# Shaping a nanobody against a YgiT-type zinc finger domain-containing protein

Target sequence: MSIFNLFKRSDIECPRCLGKGFVDWEDIVRLNRQLKWVPAPCAYCDAAGKVHEEMLSKVAVDCMYLTIDLPESVIEKIKEGDKETIEKGQQRELFIDQLIQYAAHHYLNKNMDAESIANLYLSTEEESALFSVTREELIQYIQGVIELKKSELN

Starting nanobody, numbered sequentially along the chain: QVQLVESGGGVVQTGDSLMLSCTVSGHISSNQQPGWFRQTPRKQREFVAAIALRTGRKIYGNSVKGRFTVSRDNAKNMVYLRMNSLKPEDTAVYFCAVFPSSGGPLALKESYSYWGQGTQVTVSS

Structure prediction before any mutation:
């Protein structure tokens, strides 16, 4: 084996999309990203279906913020480990987790439906925390939270 | 609701170019990604190309990068796939699709994918 081969990194099948270049619902369930992802081209491998082996040590396979709809420069910063960019992504994930907890609480403990929860949330929270979602989109999201909580109780 | 109708498929020879069109009925929001998939009888459905409307970024599957171009005409509510340097391996049913962006409050099963009926592309050697 040549010395060149000792320094060569091998590509592996992308563990986020399992080589498809596209993250589907089966991948989302496998990675426990219900409510956080929808089917989309895979940002982990940039739709190539394969990654360099070193990627596994730099970025978590299930990194929530790493999505294909981000600017390429932001994706590159995440993949390089940029602290400010990663912290922003963590803040976004925390907000989403808090919204999920809010919705689950009002469903389970207050017997509220998705529309009532959305109306209450909008009456008491800053609009800027919504990341430009409409009222209808928020209702749909909260309905998704309720359905996931129902399935977890079974 | 969004409805999608593909056109422009057909039989061509290796090395030819072809342009597929997708007529979109309804509004495509900036939180959605129009794009293209393809399906062969012997392989899983393969991602071809998409446009992330929030950023304008065009995304291509590895097997078509450099040969195919996805584009959109907002005024005509159309999505296109220009396919250059076609190969027999490109033979498939091509589907237009609109799917939501990844992540955030829009991560719902019910809010994401609209698909056309497909158009056949056959590339002979």

Every structure and binding outcome here comes from computation, with nothing measured by experiment.

## CDR3 and the surface around target F22

Might changing L to P at position 108, K to Y at 109 and S to V at 113 be expected to weaken binding?

Result: No, predicted binding is far better. In the binder's CDR3 loop, K109 and S113 have no steady partners, whereas Y109 lies against target L35, G144, E147 and L148, and V113 meets target P39. Position 108 trades target Q140 and Y141 for V38. The added nonpolar packing probably helps, though no single change can take the credit. This variant becomes the parent sequence, on which further changes are made.

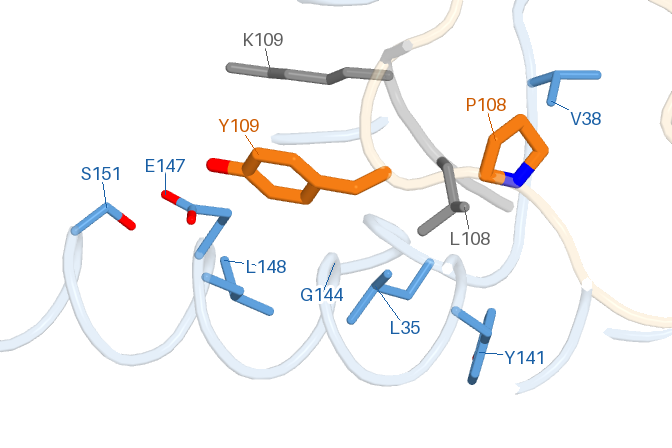
K to Y at 109 and L to P at 108 near target L35, V38 and L148, with old side chains gray, new ones orange and target residues blue. The close-ups each come from a single predicted structure, whose polar contacts are dashed; some don't hold up in repeat predictions, and the text doesn't count them.

Which should bind more strongly, the parent sequence or a variant with T to P at position 55, R to D at 57 and F to L at 99?

Result: The parent sequence, by a wide predicted margin. The variant has no reliable placement. Reversing the charge of binder R57 would break its salt bridge to target E72, and leucine offers less surface than phenylalanine to target F22, A40 and P41.

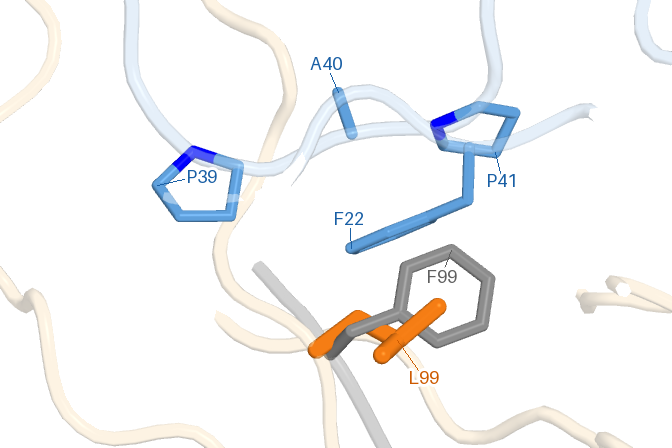
F to L at 99 beside target F22, A40 and P41.

Are F to W at position 99, S to L at 102 and P to G at 105 tolerated without loss of predicted affinity?

Result: Yes, and predicted affinity improves. Binder W99 sets a larger ring against target F22 and P41, while binder V113 now also reaches F22. Position 102 exchanges hydrogen bonds to target D69 for nonpolar contact with V38. Position 105 leaves target V133 but keeps its backbone hydrogen bond to R92. All three changes carry forward.

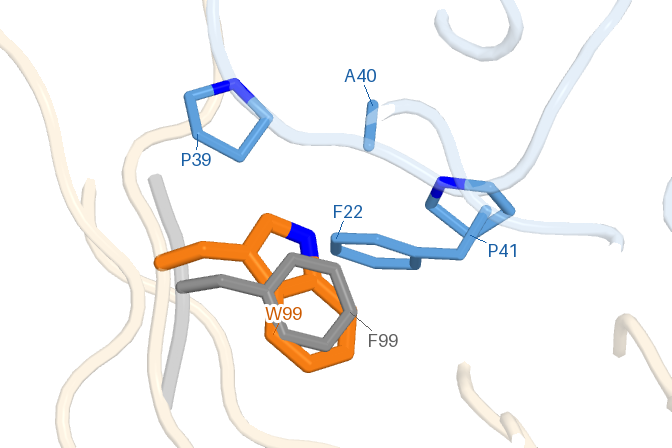
F to W at 99 beside target F22, P39 and P41.

## The CDR2 salt bridges and the middle of CDR3

Does modelled binding get worse or better with A to S at position 52, R to G at 57 and V to Q at 113?

Result: Worse, most likely. Glycine gives up the arginine's salt bridges to target D46 and E72, and binder Q113 keeps target P39 but loses F22. Either loss could matter. Position 52 has no steady contact before or after.

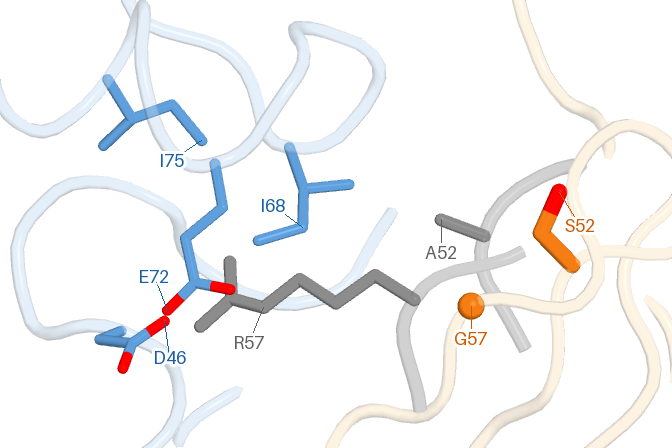
R to G at 57 and A to S at 52, with target D46, I68 and E72.

Do G to V at position 104, L to Y at 106 and A to D at 107 make a better or worse predicted binder?

Result: A far worse one is predicted. The nanobody shifts, and position 106 moves from target L99, V133 and Y141 to W25, Q34, L35 and G144. Position 107 loses target L35, K36 and W37, and the loop's backbone bonds to target D69 and R92 disappear. These snug sites may poorly accommodate extra bulk or charge.

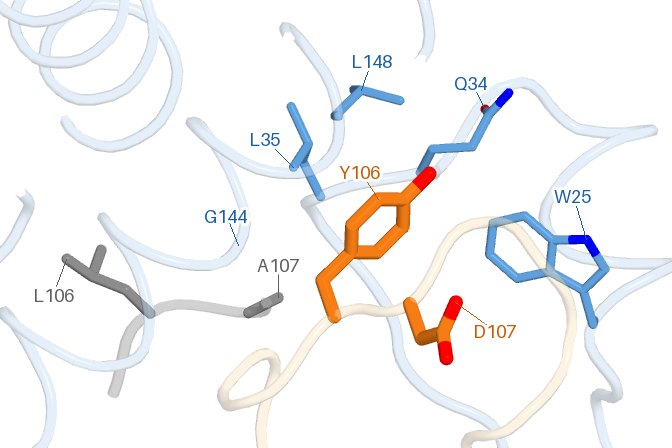
L to Y at 106 and A to D at 107 near target W25, Q34 and L35, with the old binder overlaid on the new pose.

Is predicted binding lower or higher after R to Y at position 54, S to G at 101 and L to F at 106?

Result: Neither; the prediction is essentially the same. Binder F106 adds target F95, I96 and L138 to its partners, and binder Y54 settles against target D69. Position 101 stays peripheral. Losses elsewhere, including binder G103's hydrogen bond to target D69, may offset the gains. The parent sequence stays.

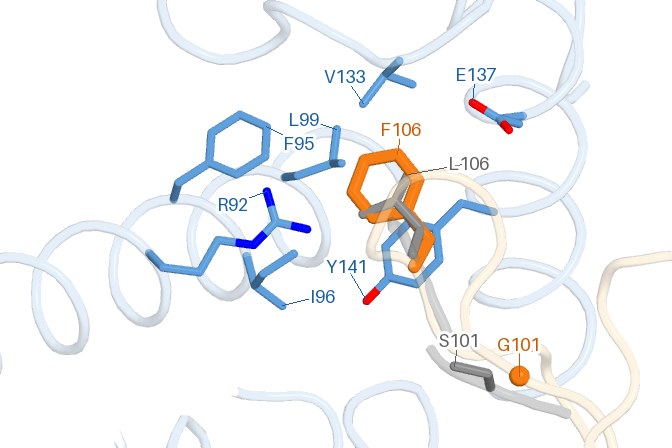
L to F at 106 and S to G at 101, with target F95, I96, L99 and Y141.

Might R to Y at position 57, P to L at 100 and S to E at 101 be expected to weaken binding?

Result: Yes, much poorer binding is expected. No dependable complex emerges, so the reasons are tentative. Tyrosine cannot replace the salt bridges to target D46 and E72, removing the proline beside target V38 may loosen the loop, and glutamate could repel target D69.

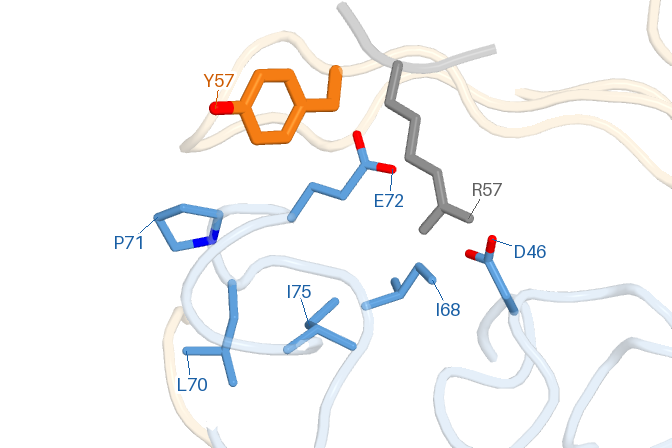
R to Y at 57 beside target D46, I68 and E72.

Which should bind more strongly, the parent sequence or a variant with G to K at position 103, L to F at 106 and Y to I at 109?

Result: Neither; they are predicted to be equivalent. Binder F106 again reaches further, adding target I96, E137 and L138. However, binder I109 loses target L35 and L148, and position 103 loses its bond to target D69. These effects may cancel, and none of the changes is kept.

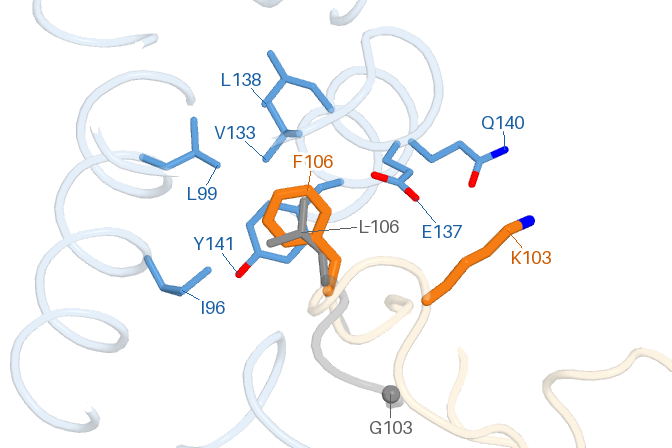
L to F at 106 and G to K at 103, with target I96, L138 and Q140.

## Around target P41 and the loop bearing D69

Are W to F at position 99, L to A at 102 and Y to L at 112 tolerated without loss of predicted affinity?

Result: No, predicted affinity falls. Binder F99 still covers target F22 and P41, along with A40, but binder V113 loses F22. Position 102 swaps packing against target V38 for a backbone bond to D69, while position 112 has no steady partner either way. This suggests that bulk at 99, 102 or both is useful.

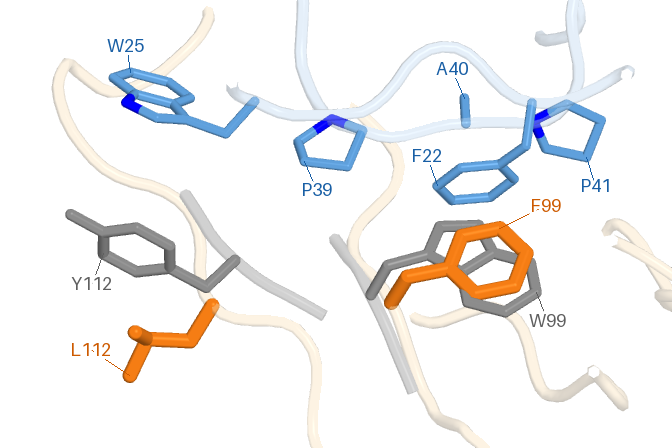
W to F at 99 and Y to L at 112, with target F22, W25 and P41.

Does modelled binding get worse or better with Q to D at position 33, I to L at 59 and E to G at 110?

Result: Better, most likely. Binder L59, branched differently from isoleucine, keeps target P41 and I68 and adds A47. Position 33 has no steady contact, and 110 only grazes target W25, before and after. Binder Y109 gains target W25 and Q34, perhaps helped by its flexible new neighbour, although binder N62 and P108 lose contacts. All three changes enter the parent sequence.

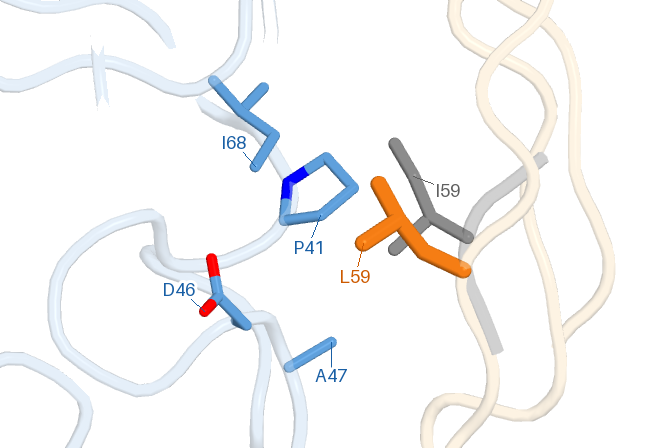
I to L at 59 among target P41, A47 and I68.

Do T to Y at position 55, G to M at 104 and S to K at 111 make a better or worse predicted binder?

Result: Neither; predicted binding stays comparable. Binder Y55 rests on target L70 and P71, and binder M104 lies against target R92 while keeping its backbone bond. Position 111 loses target V38. The extra packing brings no clear benefit, so the parent sequence stays.

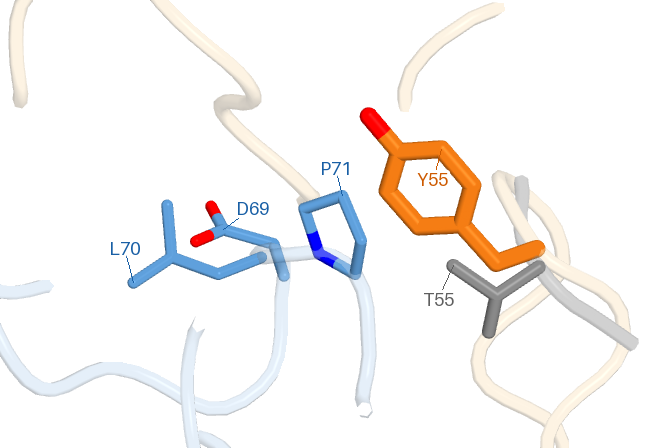
T to Y at 55 beside target D69, L70 and P71.

Is predicted binding lower or higher after R to S at position 57, L to D at 102 and A to S at 107?

Result: Predicted binding is much lower. The variant cannot be placed with confidence. Plausible causes are the loss of arginine's salt bridges and the arrival of polar groups where nonpolar ones meet target L35 through V38.

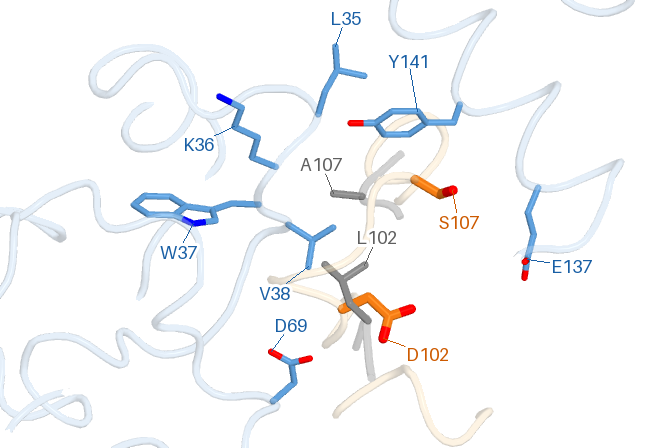
A to S at 107 and L to D at 102 near target W37, V38 and D69, overlaid on the parent's pose.

## CDR3 along the target's helices and loops

Might S to A at position 101, L to F at 106 and Y to Q at 109 be expected to weaken binding?

Result: Yes, far poorer binding is expected. Binder Q109 retains only target G144 from the tyrosine's broad patch. Position 101 remains marginal, and binder F106 packs much as it does in the earlier neutral variants. Losing the ring at 109 is therefore the likeliest cause.

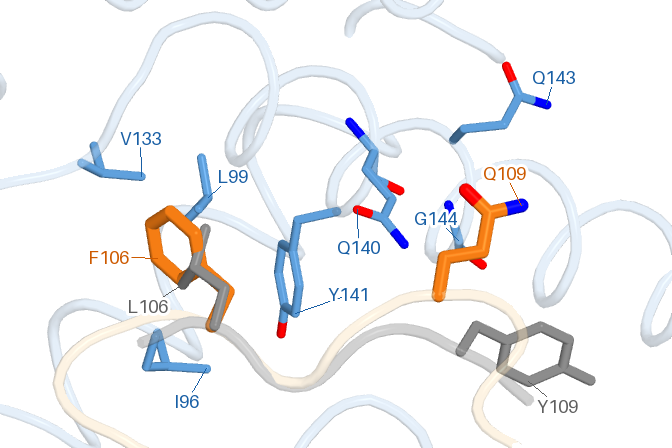
L to F at 106 and Y to Q at 109, with target L99, Y141 and G144.

Which should bind more strongly, the parent sequence or a variant with L to F at position 102, L to T at 106 and Y to W at 109?

Result: The parent sequence is predicted to be far stronger. The variant shifts, and its small, polar T106 only brushes target R92, F131 and Y141. Binder F102 has little hold on target V38. Binder W109 keeps the tyrosine's partners except target L35, so the other two changes look more suspect.

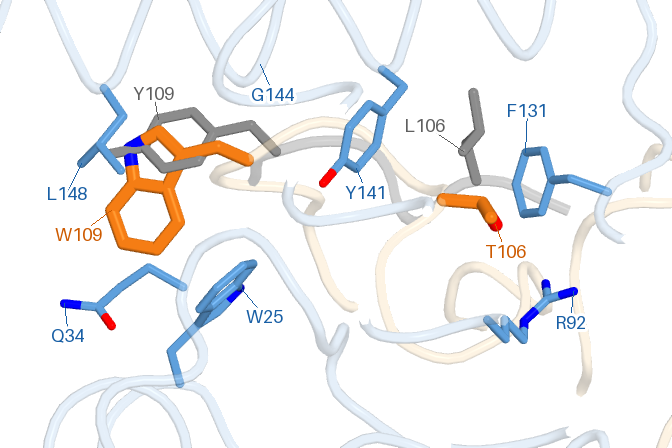
Y to W at 109 and L to T at 106, with target W25, Y141 and L148.

Are W to P at position 99, S to D at 101 and G to P at 110 tolerated without loss of predicted affinity?

Result: No, predicted affinity drops sharply. There is no trustworthy bound structure to inspect. The variant lacks the aromatic ring that covers target F22, A40 and P41, its new prolines may distort CDR3, and aspartate may repel target D69.

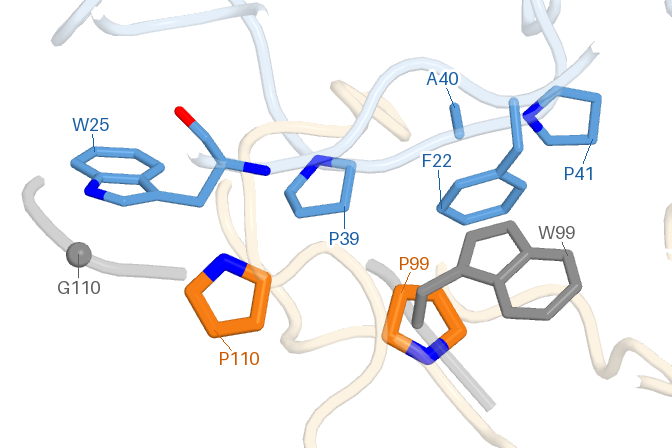
W to P at 99 and G to P at 110 near target F22, W25 and P41, overlaid on the parent's pose.

Does modelled binding get worse or better with R to Y at position 57, L to I at 106 and Y to F at 109?

Result: Much worse, most likely. Again, no convincing placement emerges. The CDR3 changes are chemically mild, which points toward the lost positive charge beside target D46 and E72, though altered shape could also contribute.

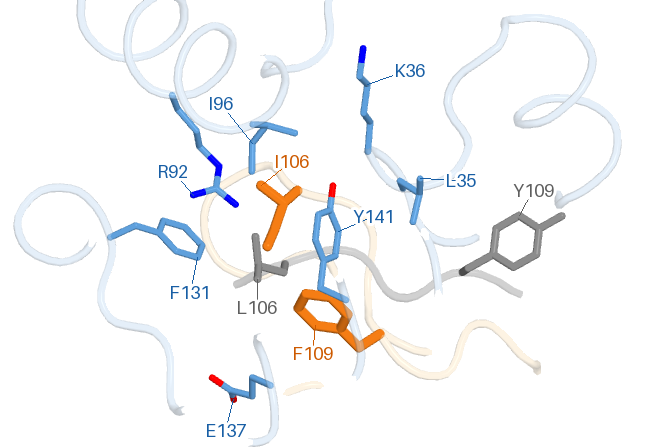
Y to F at 109 and L to I at 106 near target L35, I96 and Y141, overlaid on the parent's pose.

## Binder position 59 and the CDR3 glycines

Do L to I at position 59, G to E at 103 and G to I at 104 make a better or worse predicted binder?

Result: A worse one is predicted. Binder E103 gains a salt bridge to target R92, and binder I104 meets target Y65 and L70. Yet binder I59 loses target A47, L102 loses target V38, and G105 loses its bond to target R92. Binder D33 also approaches the like-charged target D69. These costs apparently outweigh the gains.

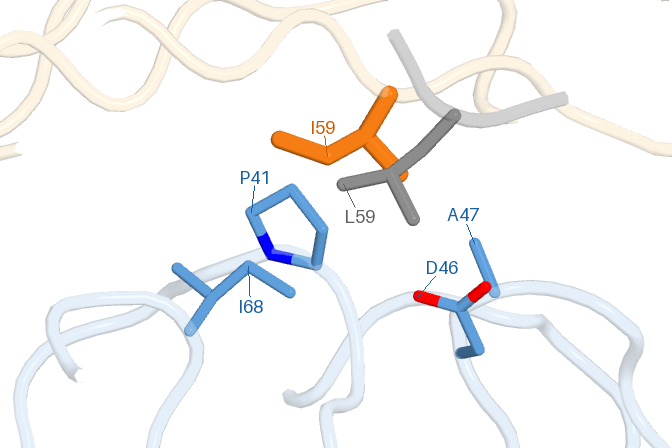
L to I at 59 among target P41, A47 and I68.

Is predicted binding lower or higher after L to I at position 59, G to S at 103 and V to I at 113?

Result: Neither; the prediction is about the same. Binder S103 and G104 hydrogen-bond to target E137, replacing bonds to D69 and R92, while binder I113 keeps target F22 and P39. Position 59 again loses target A47, suggesting that this contact is not decisive. The parent sequence stays.

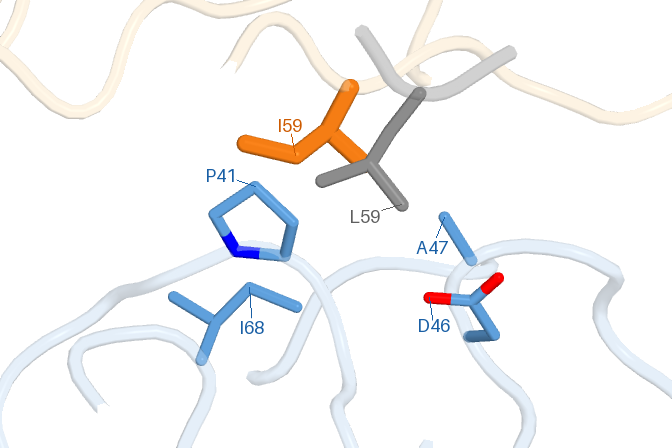
L to I at 59 beside target P41, D46, A47 and I68.

## The whole interface

The best design overall is predicted to bind far better than the start, and carries D33, L59, W99, L102, G105, P108, Y109, G110 and V113.

Final sequence: QVQLVESGGGVVQTGDSLMLSCTVSGHISSNQDPGWFRQTPRKQREFVAAIALRTGRKLYGNSVKGRFTVSRDNAKNMVYLRMNSLKPEDTAVYFCAVWPSLGGGLAPYGSYVYWGQGTQVTVSS

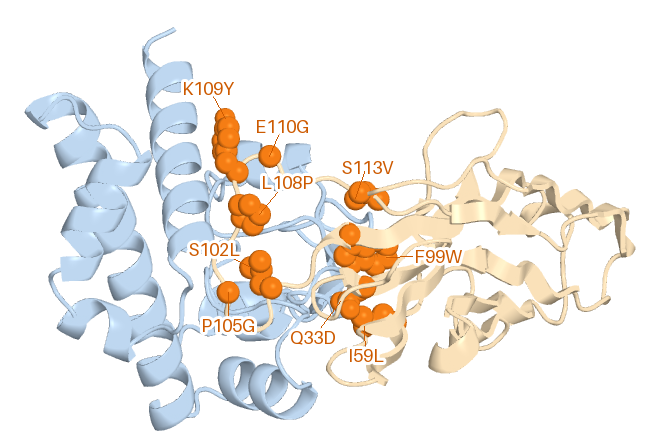
The final complex, with the target pale blue, the binder pale orange and side chains that differ from the start as orange spheres.

Because the changes come in groups, the lessons for single positions are inferences. The predictions favor nonpolar cover over target F22 and V38 through P41: aromatic rings at binder positions 37, 47 and 99, supported by L59, P100, L102 and valine or isoleucine at 113. They also favor binder R57 opposite target D46 and E72, since every variant replacing it fares worse.

Along CDR3, the predictions favor leucine or phenylalanine at 106 against target L99, V133 and Y141, a small alanine at 107, and a broad tyrosine at 109, although isoleucine there is tolerated in one variant with F106. Glycines at 103 to 105 supply backbone bonds to target D69 and R92, with some room for substitution.

The predictions disfavor variants with acidic residues at 101 or 102, proline at 99, or polar side chains replacing the packing residues at 106, 107, 109 and 113.